Designing a minibinder for a Lactobacillaceae SIS domain-containing protein

The target is an SIS domain-containing protein from Lactobacillaceae, with this sequence: MISNAENVLFFGIGTSGILAQYGARQFSNFGVNSVYNIDLFYPLPQKIHNDTNQIAIMLSVSGETPEIVNRAISLKAEGFHVISITNNNYSTLAKVSELNFSYNIKPEIIKETLNITTQIPVIFILESLARNAKD

The binder starts as: GEEEFEELLEELEEEEEKAEEIVEEAEEGDDDLEGLDEEDVEILLKFLGLYMRVFRKRIKEAFQGKPTNVSMDFTITNKVLRVLFRYIIRQQ

The two are predicted to dock like this:
Amino acid sequence: MISNAENVLFFGIGTSGILAQYGARQFSNFGVNSVYNIDLFYPLPQKIHNDTNQIAIMLSVSGETPEIVNRAISLKAEGFHVISITNNNYSTLAKVSELNFSYNIKPEIIKETLNITTQIPVIFILESLARNAKD
Amino acid sequence: GEEEFEELLEELEEEEEKAEEIVEEAEEGDDDLEGLDEEDVEILLKFLGLYMRVFRKRIKEAFQGKPTNVSMDFTITNKVLRVLFRYIIRQQ
């Protein structure tokens, strides 16, 4: 799947957007054409060829971020292989994705408002995916 | 092969239980490292190694078509990382 991809697109908002950039760089380091989309309101890239294997990696901690879920549904309808990385394997994003990876860490919230939950597992998953991309 | 992976999963489950007990006891002491010895540290390190090996293998198998929903709980692993980091700092 990933090893045959011509392009890999990464999508995320906030911290997940920063991690999307990290993922794109890691895939580029392993020789995979990759881009990240910082602005979800920008038009989707059009497919260049009908036989193009295009992959979208969607990052959302909750798996319920509306802009990410809606983008995943649209990409899937356009024939992209949608892969998700979430904290919740029962989330909407996980359910609509062709392939989902979840790390199910207990949230760390200070004073009921500040979410300091680590995203180290997202980095681990992204690096693991990149290392398998050229096999 | 498949038999070796199943043995790895069983070993991970056993070491996860030990690791959880160790990190809970470390947090209950007057100092969050009270009672932590070298044997405990070896157990925590073994657990981390097993966890990473299992997770990467499941990611690789998912690319081969199964399973399509891979989930591995990181809560205990995060606690282990924090305890080990504090232990290493203390040794300096």

All the structures and effects described here come from computer models, and none has been measured at the bench.

1. What does S71F do in the binder's short strand? Computed binding goes down. The serine touches target N89 and hydrogen-bonds to N104, whereas phenylalanine lies against S102 and N104 with no polar group to offer. Binder D73 and T75 pick up bonds to N104, but a large ring seems ill suited to this polar spot. The starting design remains the running best.

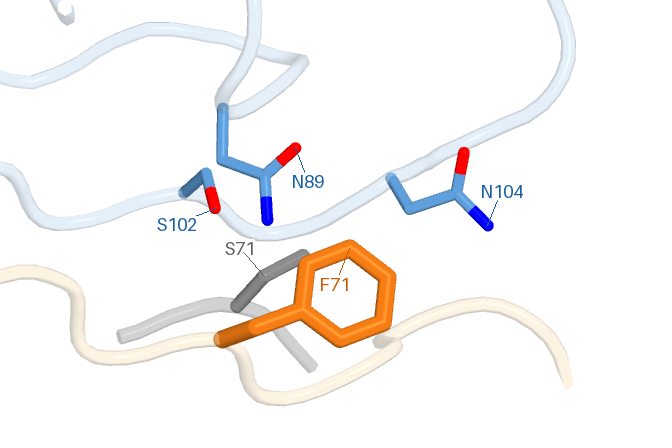
S71F beside target N89, S102 and N104, with the old side chain in gray, the new one in orange and target residues in blue. In every panel, a dashed line is a polar contact in that particular model; the text counts only contacts that most of the models share.

2. How does S71N fare, together with T75V in the binder's third helix? Predicted affinity is lower, and neither swap stays. Asparagine hydrogen-bonds to target S102 and N104 but gives up N89. Valine, lacking threonine's hydroxyl, loses the bond to the backbone of target K106 and only grazes that loop. Either swap could be responsible.

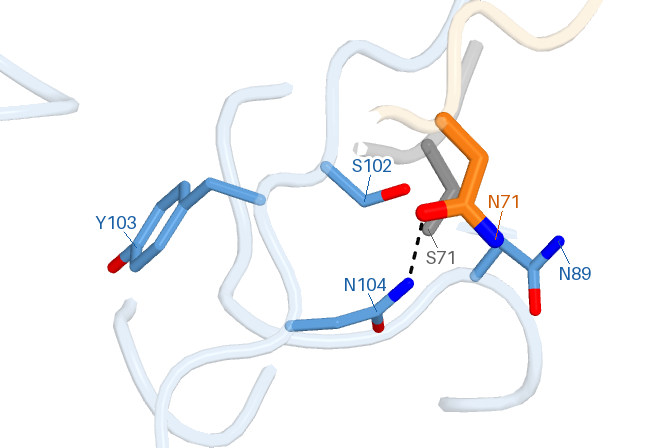
S71N with target N89, S102, Y103 and N104.

3. What happens with F63W, in the binder's second helix? The swap is predicted to improve binding, and the variant becomes the running best. Phenylalanine rests against target I2, L129 and N132. Tryptophan keeps these and extends to S3, F27 and I83, while binder I59 gains contact with target L129. The larger ring probably fits this mostly hydrophobic pocket more fully.

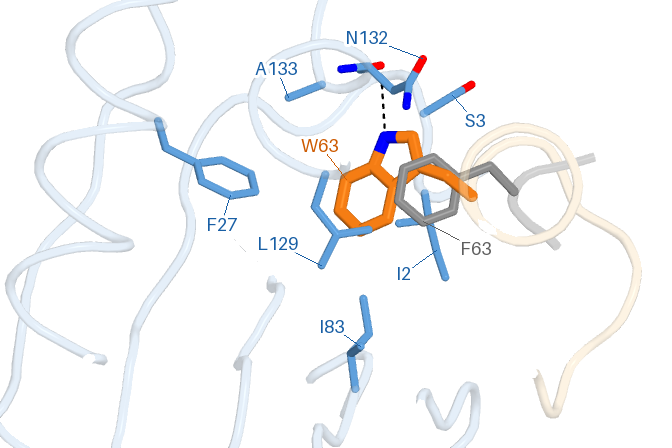
F63W among target I2, S3, F27, I83, L129 and N132.

4. What about W63L, combined with T68H in the binder loop that follows? Computed binding is about unchanged, so the running best keeps W63 and T68. Leucine holds target I2, L129 and N132 but loses tryptophan's extra reach. Histidine retains threonine's backbone bond with target N100, and binder N69 regains one to the backbone of target N89. Gains may offset losses, or the pocket may accept more than one hydrophobic shape.

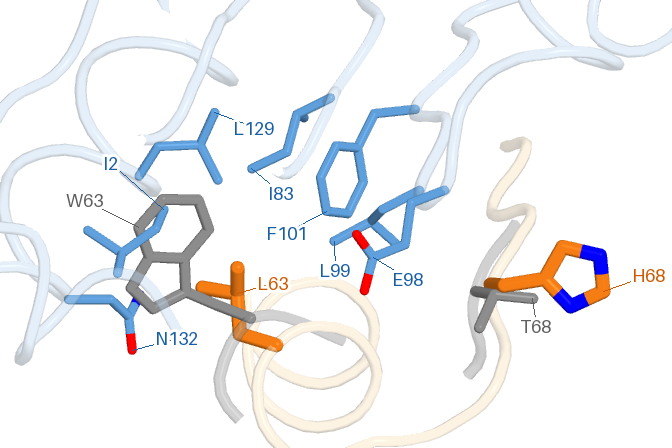
W63L and T68H with target I2, I83, L99, F101, L129 and N132.

5. What does F74W bring to the binder's third helix? Computed binding goes up, and the swap joins W63 in the running best. Both residues make a backbone hydrogen bond with target Y103 and nestle among Y103, I105, I120 and P121. Tryptophan also reaches target F124, so the likely benefit is more buried nonpolar surface with the existing contacts preserved.

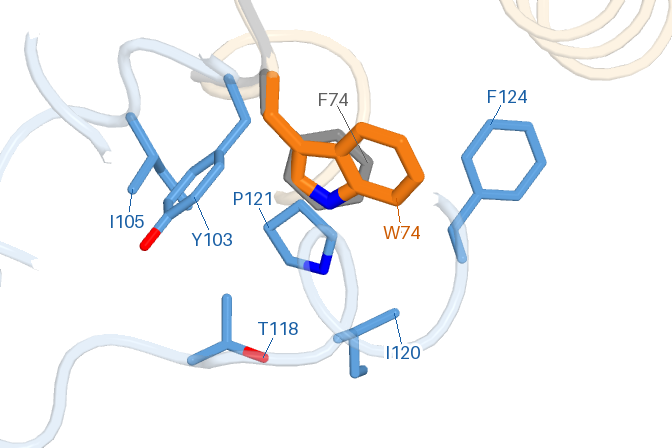
F74W with target Y103, I105, I120, P121 and F124.

6. One helical turn along, what is the effect of N78Y? It is predicted to impair binding and is dropped. Asparagine touches target I105, and tyrosine adds T118 and I120. However, binder W74 loses I120, and binder M72 loses its backbone bond to target N104. The new ring may be competing for space that the tryptophan already uses well.

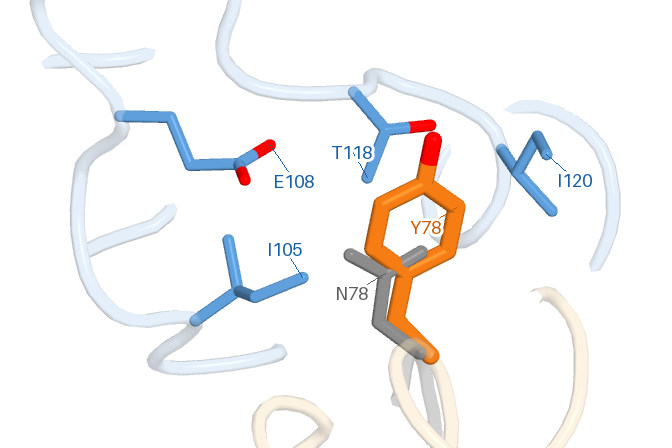
N78Y near target I105, T118 and I120.

7. How does the binder's second helix take F55Y? Predicted affinity is lower, so F55 stays. Phenylalanine lies against both F124 and I125 on a target helix, while tyrosine keeps only F124, although binder M72 now touches I125. A plausible reading is that the added hydroxyl sits poorly on this hydrophobic surface and shifts the ring.

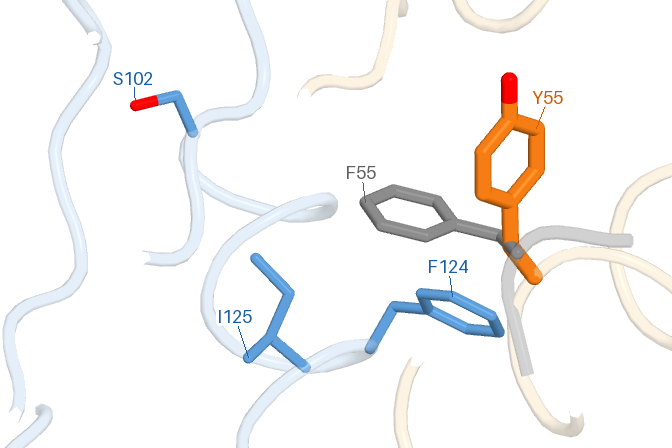
F55Y beside target F124 and I125.

8. Does Q64D, near the end of the same binder helix, make a difference? Computed binding holds roughly level, and the swap is not kept. Glutamine has no lasting hold on the target here, and aspartate merely brushes target M1 and S3. A salt bridge appears between binder K60 and target D135, but with no evident benefit.

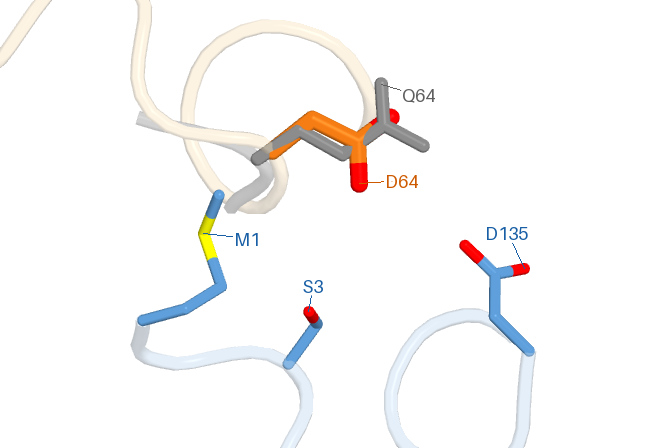
Q64D near target M1, S3 and D135.

9. Back on the binder's strand, what comes of S71D? Computed binding goes down, and serine stays. In the running best it hydrogen-bonds to target N89 and N104. Aspartate keeps both bonds and adds S102, yet binder F55 loses target I125, and binder T75 loses its bond to the K106 backbone. Every replacement tried here is larger than serine, so limited room may matter more than extra hydrogen bonds.

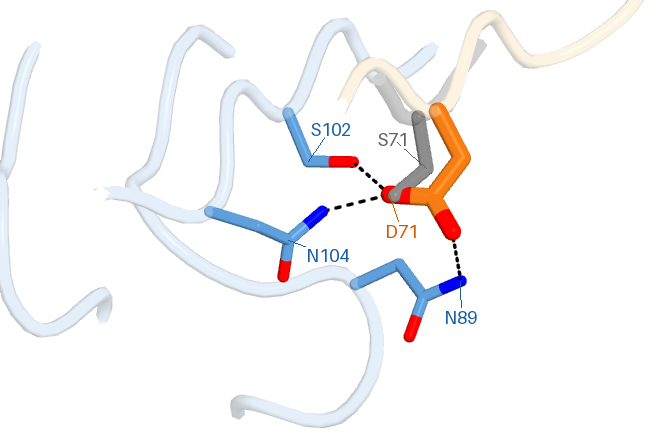
S71D with target N89, S102 and N104.

10. What follows from F55V? Predicted affinity is much lower, and the variant is set aside. Valine still touches target F124 but no longer I125, and binder W74 loses target I120. The short side chain probably leaves a gap in the hydrophobic center of the interface. Tyrosine also gives up I125, which suggests that phenylalanine is valuable for covering both target residues.

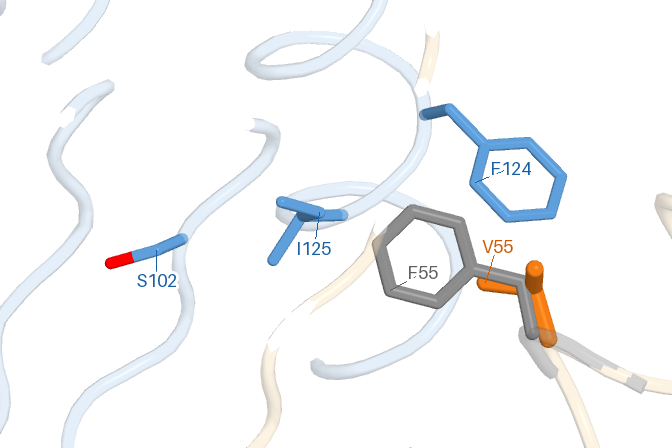
F55V beside target F124 and I125.

11. What does I59L, a swap between isomers in the binder's second helix, do? It is predicted to impair binding, so isoleucine remains. I59 spans target F101, F124, I125, S128 and L129, bridging a strand and a helix, whereas leucine retains only F101 and I125. Binder W74 again loses target I120. The two side chains are similarly hydrophobic, so the difference probably lies in where they branch.

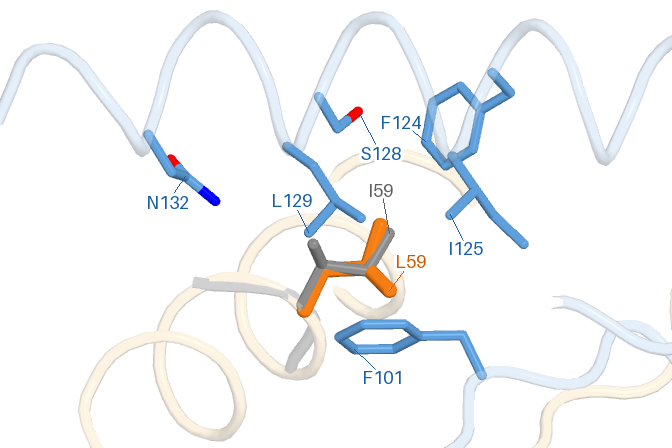
I59L among target F101, F124, I125, S128 and L129.

12. How do R56Y and T75N perform together? Predicted affinity is higher, and both enter the running best. In the binder's second helix, arginine touches target F124, while tyrosine lies against S128 and hydrogen-bonds to N132. The swap also removes a positive charge that sits near target R131 in the starting design. At binder position 75, asparagine keeps threonine's bond to the target K106 backbone, adds one to the N104 backbone and touches I105. Both changes look helpful, but their shares cannot be separated.

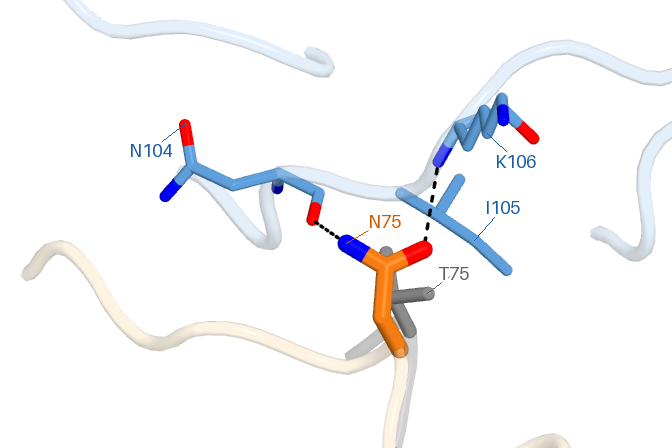
T75N alongside target N104, I105 and K106.

13. What is the result of M52L, earlier in the binder's second helix? Computed binding hardly moves, and M52 is retained. Methionine and leucine each rest against target F124. This position seems to need only a moderately sized nonpolar side chain, which either can supply.

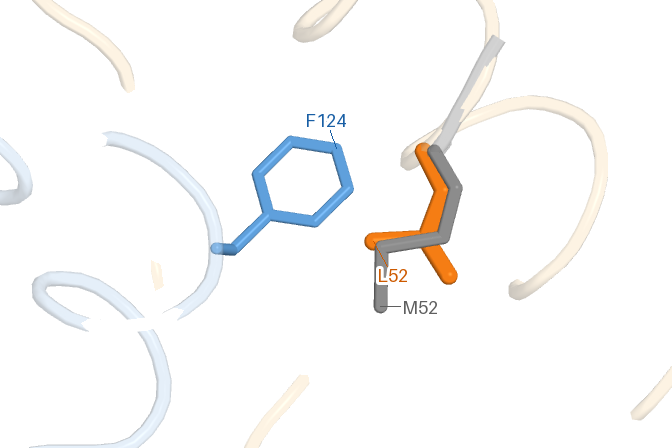
M52L next to target F124.

14. Does T68N matter in the binder's loop? Predicted affinity is much the same, so the running best is unchanged. Threonine and asparagine both just skim target L99. With so little contact, exchanging one small polar side chain for another probably gives the target little to respond to.

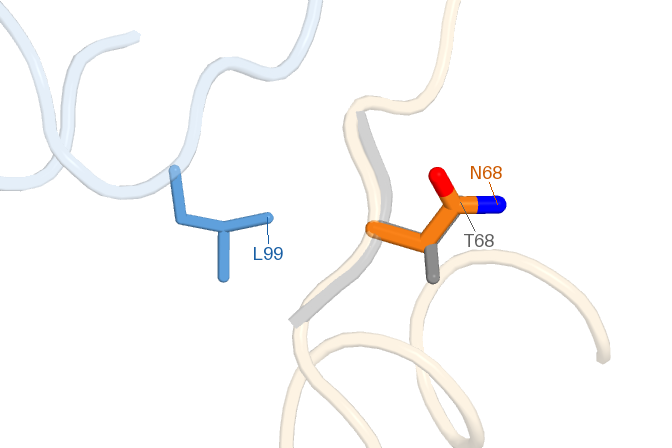
T68N near target L99.

15. What about M72V, in the binder's strand? Computed binding stays about level, and the swap is not adopted. Both residues use their backbone to hydrogen-bond with target S102 and N104. Valine adds a contact with target Y103, and binder Y56 gains one with F124. The position appears to work mainly through its main chain, which the swap preserves.

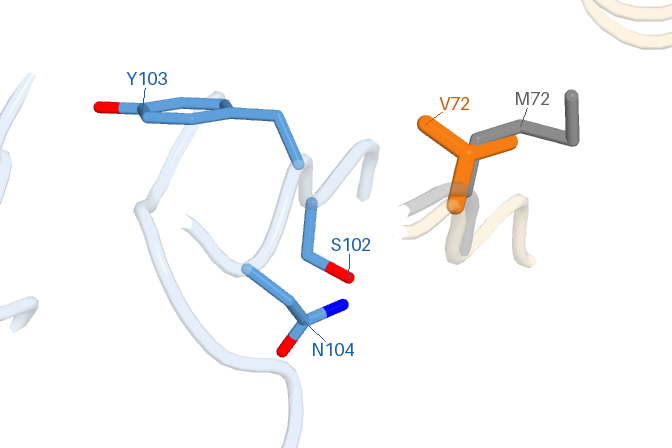
M72V with target S102, Y103 and N104.

16. What do K18E and Q64H do as a pair? They leave predicted affinity about where it is, and neither is carried forward. Position 18, in the binder's first helix, makes no sustained target contact with either charge. Binder Q64 by now hydrogen-bonds to target N132, including its backbone. Histidine loses the backbone bond but still bonds to N132, adds a bond to D135 and touches S3, apparently an even trade.

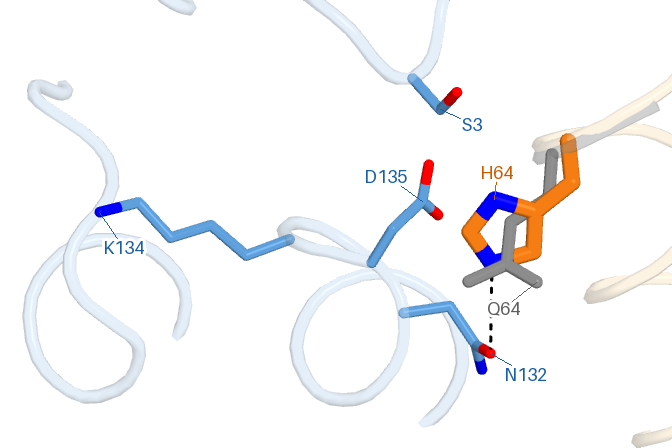
Q64H with target S3, N132 and D135.

17. And if Q64Y comes with N75S? Computed binding goes down, so the binder keeps Q64 and N75. Tyrosine leans on target D135 and forfeits glutamine's bonds to N132. Serine still bonds to the backbone of target N104 but lets go of I105 and K106. Polar contacts disappear at both sites, so the cost cannot be assigned to one swap.

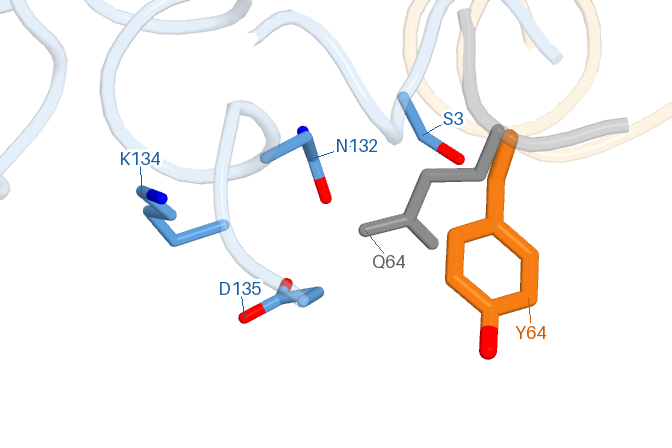
Q64Y with target S3, N132 and D135.

18. How does V70L fare in the binder's strand? Predicted affinity is lower, and valine stays. Both residues pair through their backbone with target N100 and S102 and touch F101, so their own contacts do not explain the result. Nearby, binder F55 loses target I125 while binder M72 gains it, hinting that the longer side chain rearranges its neighbors.

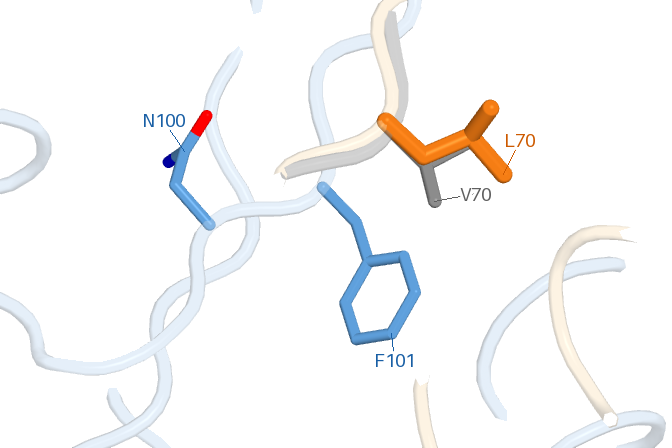
V70L beside target N100 and F101.

19. What happens when Y56S is paired with W74F? The pair is predicted to impair binding and is not kept. Serine loses tyrosine's hydrogen bond to target N132 and comes only lightly against F124 and S128. Phenylalanine keeps the backbone bond with target Y103 but loses the nonpolar contacts with Y103 and F124. The decline fits the earlier gain from F74W alone, though Y56S may contribute too.

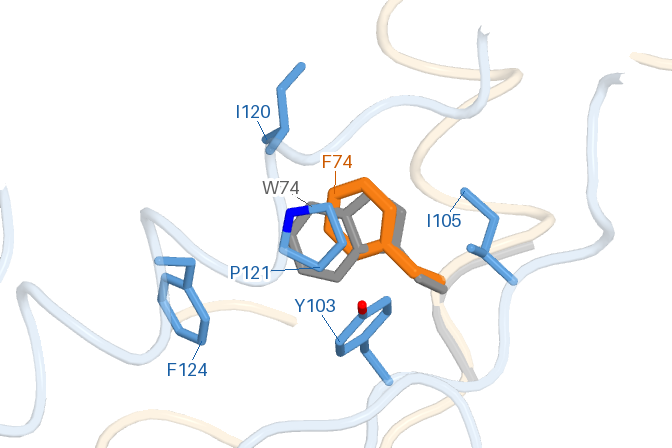
W74F with target Y103, I105, I120, P121 and F124.

The best design overall is variant 12, which carries R56Y, F63W, F74W and T75N. Its predicted affinity is far higher than that of the starting design, and its interface is modelled with confidence.

Its sequence is: GEEEFEELLEELEEEEEKAEEIVEEAEEGDDDLEGLDEEDVEILLKFLGLYMRVFYKRIKEAWQGKPTNVSMDWNITNKVLRVLFRYIIRQQ

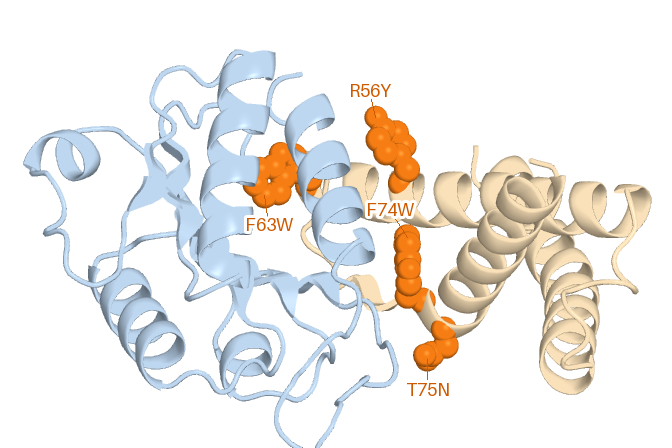
The whole final complex, with the target in pale blue, the binder in pale orange and the side chains that differ from the start as orange spheres.

What, then, does this target want from a binder? Above all, the predictions favor closely fitted hydrophobic side chains along the target helix that bears F124, I125 and L129. Phenylalanine at binder position 55 covers F124 and I125, and isoleucine at 59 bridges that helix to F101. Tryptophan is favored over phenylalanine at both ends of the patch: at 63, toward target I2, F27 and I83, and at 74, between target Y103 and F124. Leucine at 63 also holds up, at least alongside T68H.

The models also favor a short binder strand at 70 to 72, paired through its backbone with target N100 and S102, with valine at 70 and a small serine at 71. Around this core, tyrosine at binder position 56 and asparagine at 75 are favored as a pair, bonding to target N132 and to the backbone of the N104 to K106 loop. Binder R82 keeps a salt bridge with target E108, though no variant tests its worth. The binder has more freedom at 52, 68 and 72, and accepts aspartate or histidine at 64.

The predictions argue against shrinking binder F55 or adding a hydroxyl to it, putting leucine at 59 or 70, enlarging S71, and placing tyrosine at 78 beside W74. Added contacts tend to raise computed binding only when the hydrophobic core keeps the ones it already has.